# Side-chain changes in a minibinder against a bacterial superoxide dismutase copper/zinc binding domain-containing protein

The target is a bacterial protein containing a superoxide dismutase copper/zinc binding domain.

Target sequence: MKRLLYLSAFLSLGAVTSCDDDETGEIIRLAHADLEAKSGSSLTGTVSFSQLNGRGVRVYVVVSGATPGLHAVHLHQNGDCSGPTAMNVGTHWNPTSEPHGRRGTPPFHRGDIGNITVNADGTGVLALTAEDWTIGGADASRDILNKAVIVHAGADDYVTQPSGNSGVHVGCGVVTDDL

Starting binder sequence: MAPSEEDRREARRELRQLMLEELRKAESEEAAAAIGRFFGMVDLILLQGKAVSKRDLEAIARRLGIKPSQLRRMRRKMKKAARELGVPELFTDV

Backbone model:
Amino acid sequence: MKRLLYLSAFLSLGAVTSCDDDETGEIIRLAHADLEAKSGSSLTGTVSFSQLNGRGVRVYVVVSGATPGLHAVHLHQNGDCSGPTAMNVGTHWNPTSEPHGRRGTPPFHRGDIGNITVNADGTGVLALTAEDWTIGGADASRDILNKAVIVHAGADDYVTQPSGNSGVHVGCGVVTDDL
Amino acid sequence: MAPSEEDRREARRELRQLMLEELRKAESEEAAAAIGRFFGMVDLILLQGKAVSKRDLEAIARRLGIKPSQLRRMRRKMKKAARELGVPELFTDV
Repeated sequence: MKRLLYLSAFLSLGAVTSCDDDETGEIIRLAHADLEAKSGSSLTGTVSFSQLNGRGVRVYVVVSGATPGLHAVHLHQNGDCSGPTAMNVGTHWNPTSEPHGRRGTPPFHRGDIGNITVNADGTGVLALTAEDWTIGGADASRDILNKAVIVHAGADDYVTQPSGNSGVHVGCGVVTDDL
Repeated sequence: MAPSEEDRREARRELRQLMLEELRKAESEEAAAAIGRFFGMVDLILLQGKAVSKRDLEAIARRLGIKPSQLRRMRRKMKKAARELGVPELFTDV
């Protein structure tokens, strides 16, 4: 029944083609970043960002082709992954001039995320909600669009300034609006 | 026929919309995290230019604790979306 399938598709497309305001005027936004290998790594990855009205951006990082162990993940201020080492991304995104730290225990950079655990098969997943972020919006100090997601070669130690002694960039992707 | 880059981009965008639908239904933060990780792993396979097999989806769901009934529903929706976008080959039955 081709007509029934098209009707279902229209309902699905309706949800895709609009900024999805929930029943009470809730604003729903989506963004993503596609991670590319840097500094000679084999890393690939995807990052999804979703926001419901009120607060917080849900973040899901998935990587493969990474070395086993902990890898730091941060937002850097410039969405410019050019170059073999992604050197144009700038420092950790830090609009409030905080020291580097552990997300959830102030002080920490707005761009501080934490560590993704990579298994022996080279895959890793990380999920969190960042309550201090928005996707777009009027407050540029909270807006993650056009920041860079960086996956580092080493772990974030949560204390060493300014980057947690995390090492070189092994993955980079620009936070891109899904409008 | 191999999907164009634009076809893959549209399919991946639809995948993220389906993820949002499932996240809205999640009954706990643990369930939401499993859903987000599931769709992220599927999205990564597509980003790498590969097709997503039924076996891949079953292995991912088992690892993440996603119930078989939920997997069947999600797979049905992903296959339907891919077919309607003209790229049914992105989701295979092997």

All structures and outcomes here are computational predictions, and none comes from an assay.

## 1. Arg12→Leu

All told, the Arg12→Leu variant is predicted to bind much more weakly than the starting design. Arg12, in the binder's first helix, forms a salt bridge with target Asp34. With leucine there, the binder cannot be placed reliably, probably because a hydrocarbon side chain offers the carboxylate no partner. The starting sequence remains the working design.

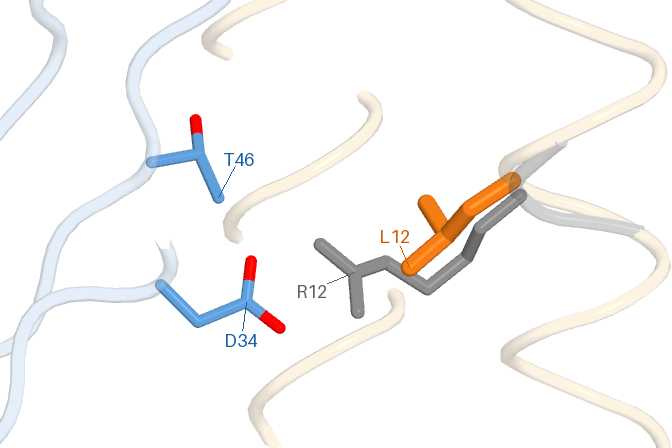
Arg12→Leu overlaid on the earlier pose near target Asp34 and Thr46, with the old side chain gray, the new one orange and target residues blue. Here and below, any dashes link polar atoms that lie close in one sampled model; only those that persist from model to model count as bonds in the text.

## 2. Leu20→Arg

Applied to this binder, Leu20→Arg is predicted to be neutral for binding. Leu20, in the first helix, rests against target Ile28 and Leu30. Arginine keeps this packing and adds hydrogen bonds to the backbone of target Ile28 and Asp178. However, the binder shifts and its Met41 leaves target Val62, so gains and losses may cancel. Leucine is retained.

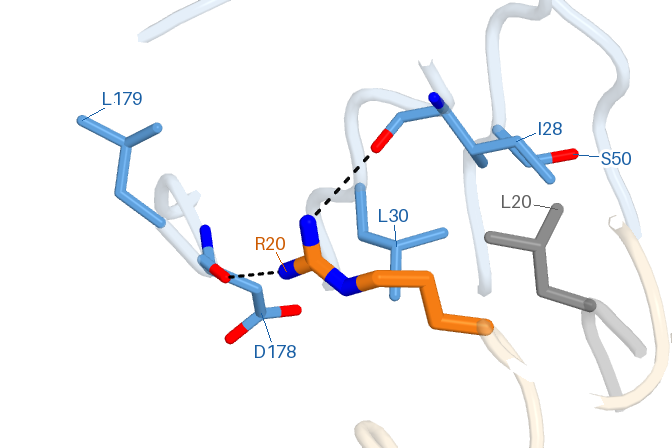
Leu20→Arg with target Ile28, Leu30 and Asp178.

## 3. Met19→Ile

For Met19→Ile, the predicted effect on binding is unfavorable. Met19 reaches from the first helix to target Ser48, whereas the isoleucine variant has no dependable binding position. A shorter side chain, branched near the backbone, may be unable to follow the path of the flexible methionine. The change is dropped.

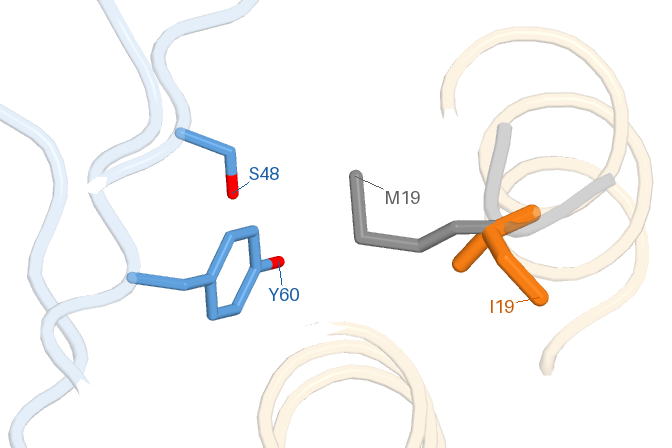
Met19→Ile with target Ser48 and Tyr60.

## 4. Arg13→Asn

With Arg13→Asn in place, the target is expected to be engaged far worse than by the working design. Arg13, in the first helix, only grazes target Asp178 and Leu179, yet the variant's placement becomes uncertain. Those contacts hardly explain the loss, although asparagine removes a charge near an acid and is a poorer helix former. Arginine stays.

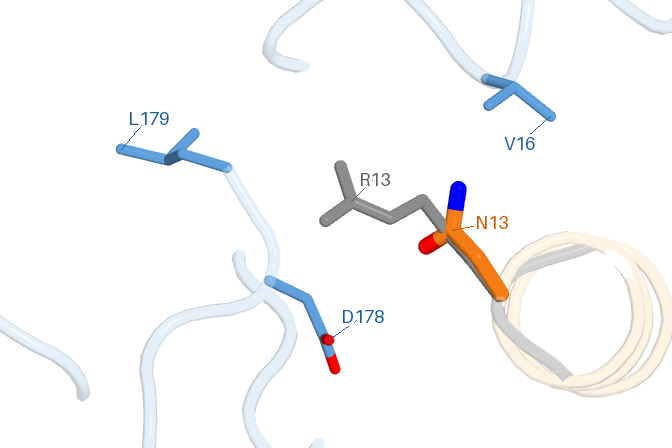
Arg13→Asn overlaid on the earlier pose near target Asp178 and Leu179.

## 5. Arg16→Gln

The Arg16→Gln variant is predicted to bind much more weakly. From the first helix, Arg16 lies against target His32 and Asp178 and forms a salt bridge with the latter. Glutamine is polar but shorter and uncharged, and it yields no credible complex, which suggests that polarity alone is insufficient here. The change is not kept.

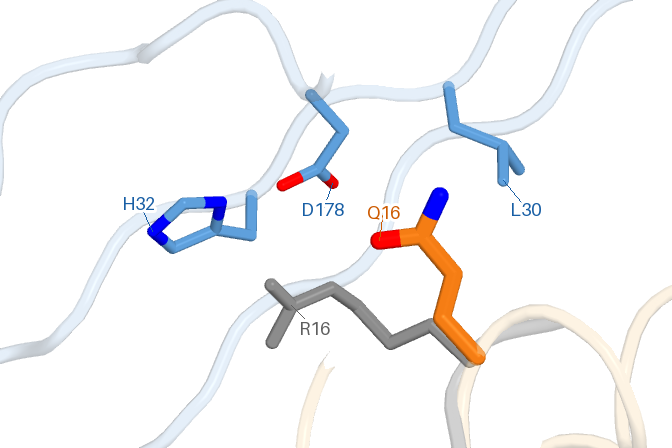
Arg16→Gln overlaid on the earlier pose near target Leu30, His32 and Asp178.

## 6. Ala32→Phe

Ala32→Phe is predicted to be detrimental to binding. Ala32, in the second helix, has only marginal contact with target Arg58 and Tyr60. The new ring meets target Ile28, Ser50, Leu52 and Arg58, but the binder moves. Its Leu23 trades target Tyr60 for Leu30, its Arg37 trades target Val125 for Tyr60, and its Leu20 loses target Ile28, while its Asp43 gains a hydrogen bond to target Thr46. The added bulk appears to cost more in overall fit than it gains locally, and alanine stays.

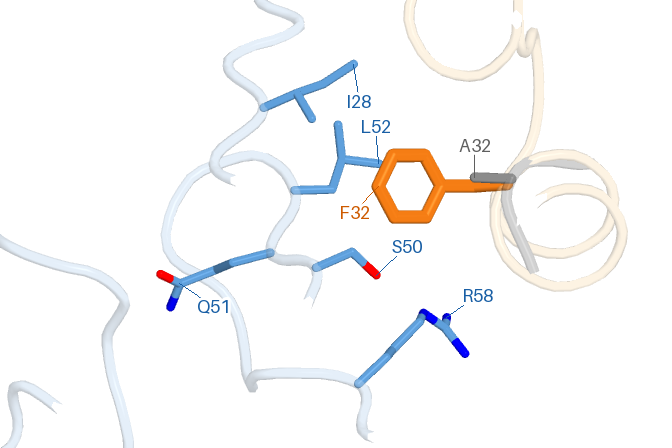
Ala32→Phe near target Ile28, Ser50, Leu52 and Arg58, with the old binder overlaid on the new pose.

## 7. Gly36→Ala

The computed verdict on Gly36→Ala is strongly unfavorable. Gly36, in the second helix, just brushes target Tyr60, and adding a methyl group leaves the binding position unresolved. Alanine normally suits a helix, so the likely problem is lack of room beside the tyrosine. Glycine is retained.

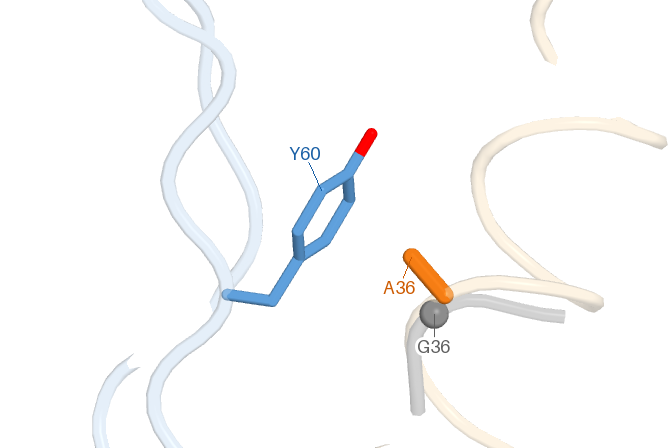
Gly36→Ala with target Tyr60.

## 8. Gln48→Arg

With Gln48→Arg, predicted engagement of the target is far poorer than in the working design. Gln48, in the second helix, hydrogen-bonds to target Thr44 and Ser64. The arginine variant cannot be docked with confidence. Its longer, charged side chain may fit these small polar partners less well than an amide that both donates and accepts hydrogen bonds. The change is discarded.

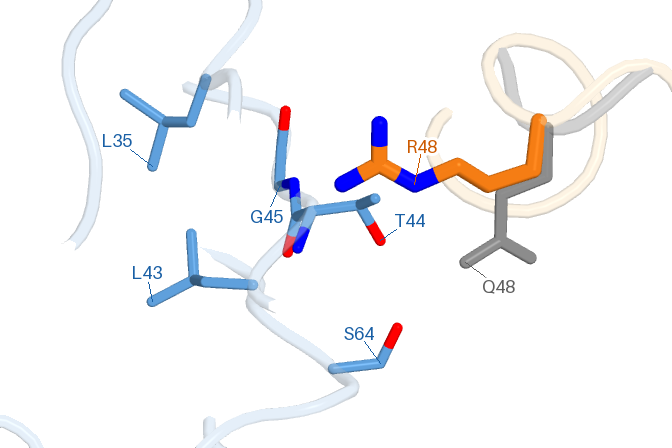
Gln48→Arg overlaid on the earlier pose near target Thr44, Gly45 and Ser64.

## 9. Gln17→Glu

Overall, the Gln17→Glu variant is expected to bind much more weakly. Gln17, in the first helix, makes only glancing contact with target Leu30, but the similarly shaped glutamate leaves no trustworthy pose. The contact alone does not explain this; a negative charge may be unwelcome beside a hydrophobic surface. Glutamine stays.

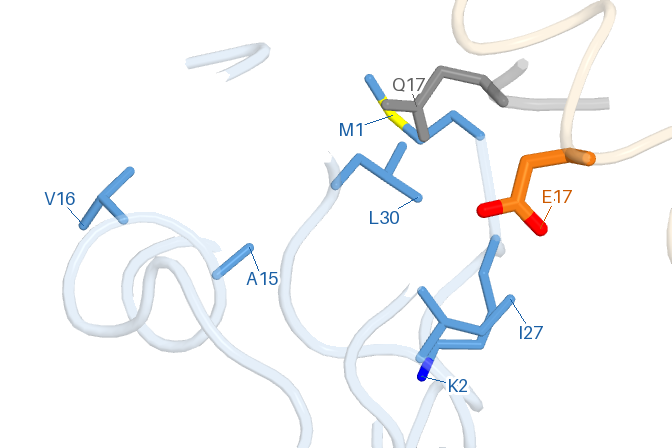
Gln17→Glu with target Val16, Ile27 and Leu30.

## 10. Leu47→Arg

In this binder, Leu47→Arg is predicted to be beneficial for binding. Leu47, in the second helix, sits against target Asp34 and Thr46. Arginine still lies along Asp34, now forms a salt bridge with it, and hydrogen-bonds to the backbone of target Leu35 and Gly45. A long hydrogen-bond donor seems to suit these exposed oxygens, outweighing the lost contact between binder Leu44 and target Val63. This variant becomes the working design.

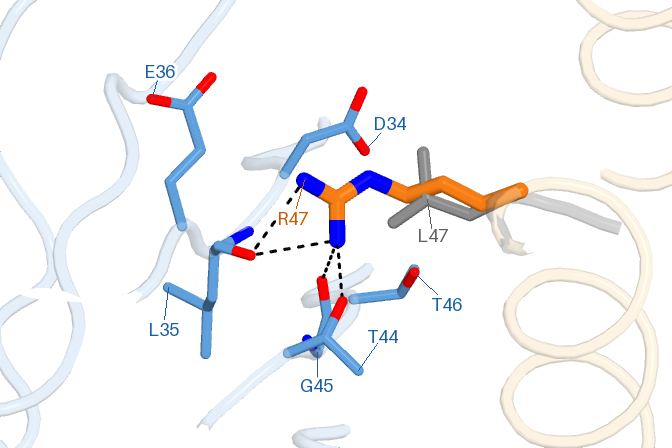
Leu47→Arg with target Asp34, Leu35, Gly45 and Thr46.

## 11. Arg16→Phe

The modelled effect of Arg16→Phe on binding is unfavorable. Arginine's packing against target His32 and its salt bridge to target Asp178 disappear. The binder adopts a different pose, in which the ring merely skims target Thr44 and Thr46. As with glutamine, removing the charge appears to release an anchor of the first helix. Arg16 is retained.

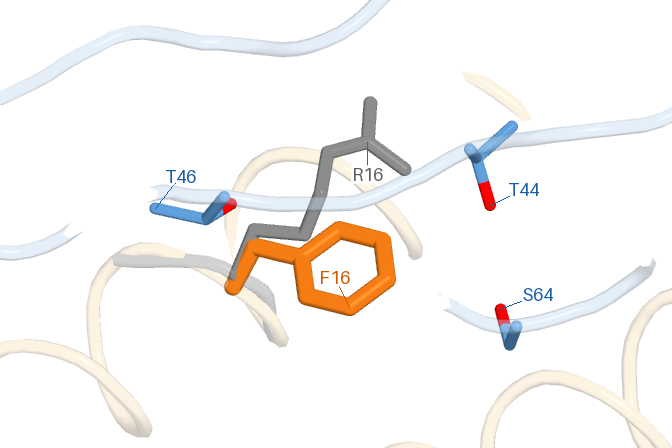
Arg16→Phe near target Thr44, Thr46 and Ser64, with the old binder overlaid on the new pose.

## 12. Leu23→Tyr

With Leu23→Tyr in place, the target is predicted to be held far less well than by the working design. Leu23, in the first helix, packs against target Tyr60. Although two tyrosines could in principle stack, no convincing complex emerges. The larger, rigid ring may crowd a space that leucine already fills. The change is set aside.

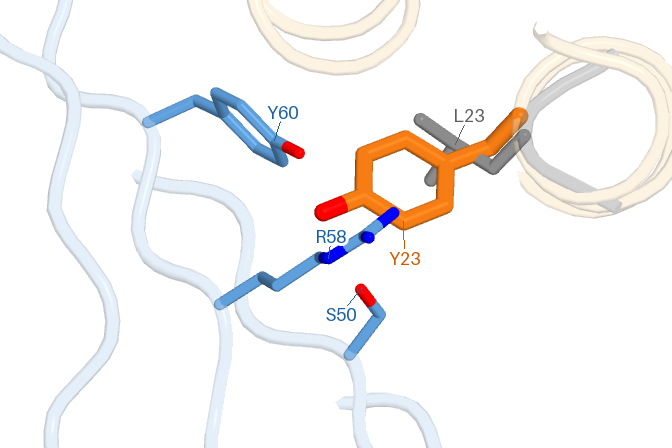
Leu23→Tyr overlaid on the earlier pose near target Ser50, Arg58 and Tyr60.

## 13. Arg63→Leu

The Arg63→Leu variant is computed to bind much more weakly. In the working design, Arg63 extends from the third helix to hydrogen-bond with target Thr123. Leucine's side chain cannot make that bond, and the binder's position becomes doubtful. This part of the target probably calls for a long polar partner, and arginine stays.

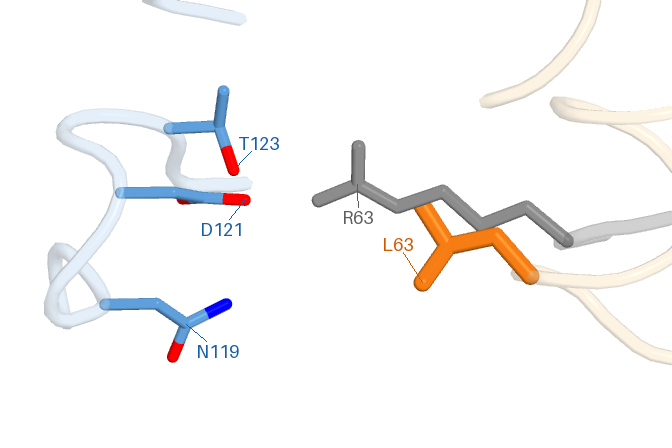
Arg63→Leu with target Asn119, Asp121 and Thr123.

## 14. Arg37→Phe

Arg37→Phe is predicted to be highly beneficial for binding. Arg37, in the second helix, contacts target Val125, while phenylalanine spreads across target Tyr60, Val62, Val125, Leu126 and Ala127. This largely hydrophobic strand surface plausibly favors a flat, nonpolar ring over a charged group. Elsewhere, binder Arg63 gains a salt bridge to target Asp121, and binder Arg47 loses its bridge to target Asp34. The variant, carrying both Arg47 and Phe37, becomes the working design.

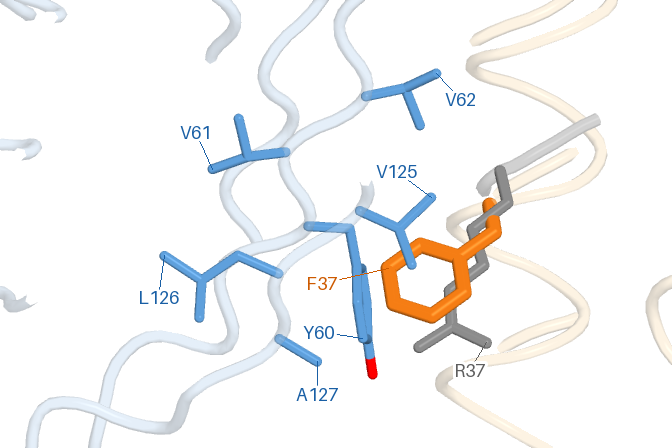
Arg37→Phe with target Tyr60, Val62, Val125, Leu126 and Ala127.

## 15. Arg47→Asp

For Arg47→Asp, the predicted outcome is strongly unfavorable. Even without its salt bridge, Arg47 lies against target Asp34 and hydrogen-bonds to the backbone of target Leu35 and Gly45. Aspartate gives no reliable pose, presumably because it is short, cannot donate those bonds and repels Asp34. Arginine, predicted to outperform both leucine and aspartate, is kept.

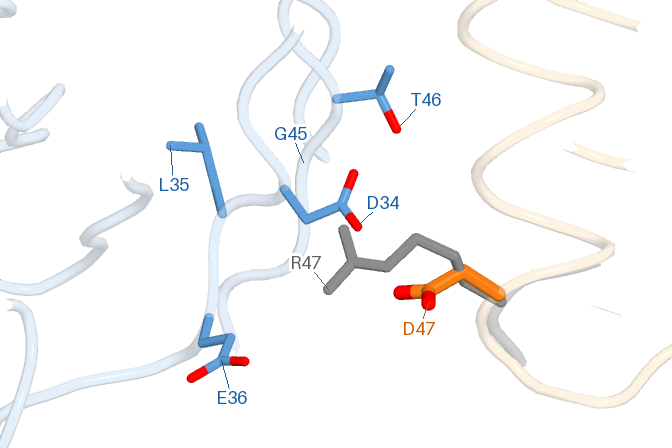
Arg47→Asp overlaid on the earlier pose near target Asp34, Leu35 and Gly45.

## 16. Gly40→Ala

With Gly40→Ala, the target is expected to be engaged far worse than by the working design. Gly40 lightly touches target Thr46 and Val62, and the alanine variant cannot be positioned with any certainty. Like Gly36, one turn earlier, this glycine probably lets the second helix lie close to the target's strands. It is retained.

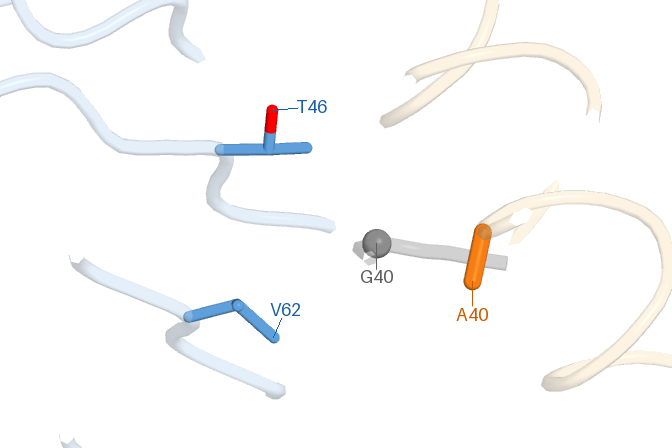
Gly40→Ala overlaid on the earlier pose near target Thr46 and Val62.

## 17. Leu20→Arg

Made on the current working design, the Leu20→Arg variant is predicted to bind about equally well. Arginine again preserves the packing against target Ile28 and Leu30 and hydrogen-bonds to the Ile28 backbone. Binder Met19 gains contact with target Leu30, while binder Leu44 loses target Thr46. Arginine's aliphatic stem seems able to stand in for leucine without net advantage, so leucine stays.

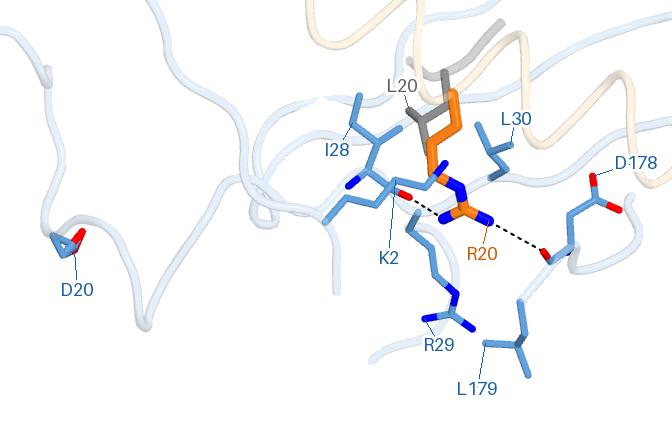
Leu20→Arg with target Ile28, Arg29, Leu30 and Asp178.

## 18. Arg16→Tyr

Applied to this binder, Arg16→Tyr is predicted to be severely detrimental to binding. In place of arginine's contacts with target His32 and Asp178, there is no well-defined interface. Tyrosine offers a ring and a hydroxyl but, like glutamine and phenylalanine, no positive charge, which points again to the salt bridge. The change is not adopted.

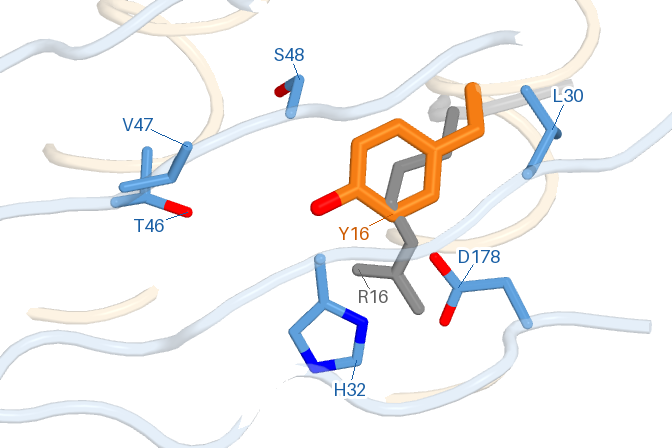
Arg16→Tyr with target Leu30, His32 and Asp178.

## What the target asks of a binder

The best design carries Leu47→Arg and Arg37→Phe. Its interface is modelled with confidence, and it is predicted to bind far better than the starting design.

Final binder sequence: MAPSEEDRREARRELRQLMLEELRKAESEEAAAAIGFFFGMVDLILRQGKAVSKRDLEAIARRLGIKPSQLRRMRRKMKKAARELGVPELFTDV

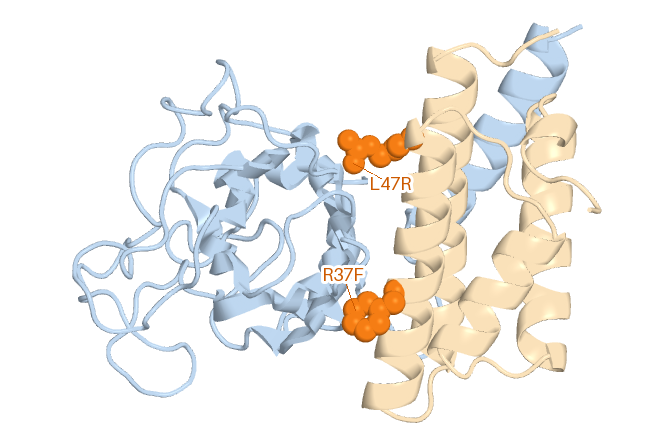
The final complex, with the target pale blue, the binder pale orange and the changed side chains, Phe37 and Arg47, as orange spheres.

The predictions favor an aromatic ring at binder position 37, covering the hydrophobic surface around target Tyr60, Val62 and Val125. They also favor binder arginines at the acidic and polar sites: Arg12 at target Asp34, Arg16 at target Asp178, Arg47 at the backbone of target Leu35 and Gly45, and Arg63 at target Asp121 and Thr123.

Close packing appears to matter as well. On the binder, the predictions favor glycine at 36 and 40, alanine at 32, methionine at 19 and leucine at 23, while position 20 accepts leucine or arginine. Binder Arg13, Gln17 and Gln48 also fare better than their tested replacements, although none is a prominent contact in the final model.

The changes to avoid, on these predictions, are removing the charges that face the target's aspartates, introducing an acid at binder position 17 or 47, and adding bulk where the helices already lie close to the target.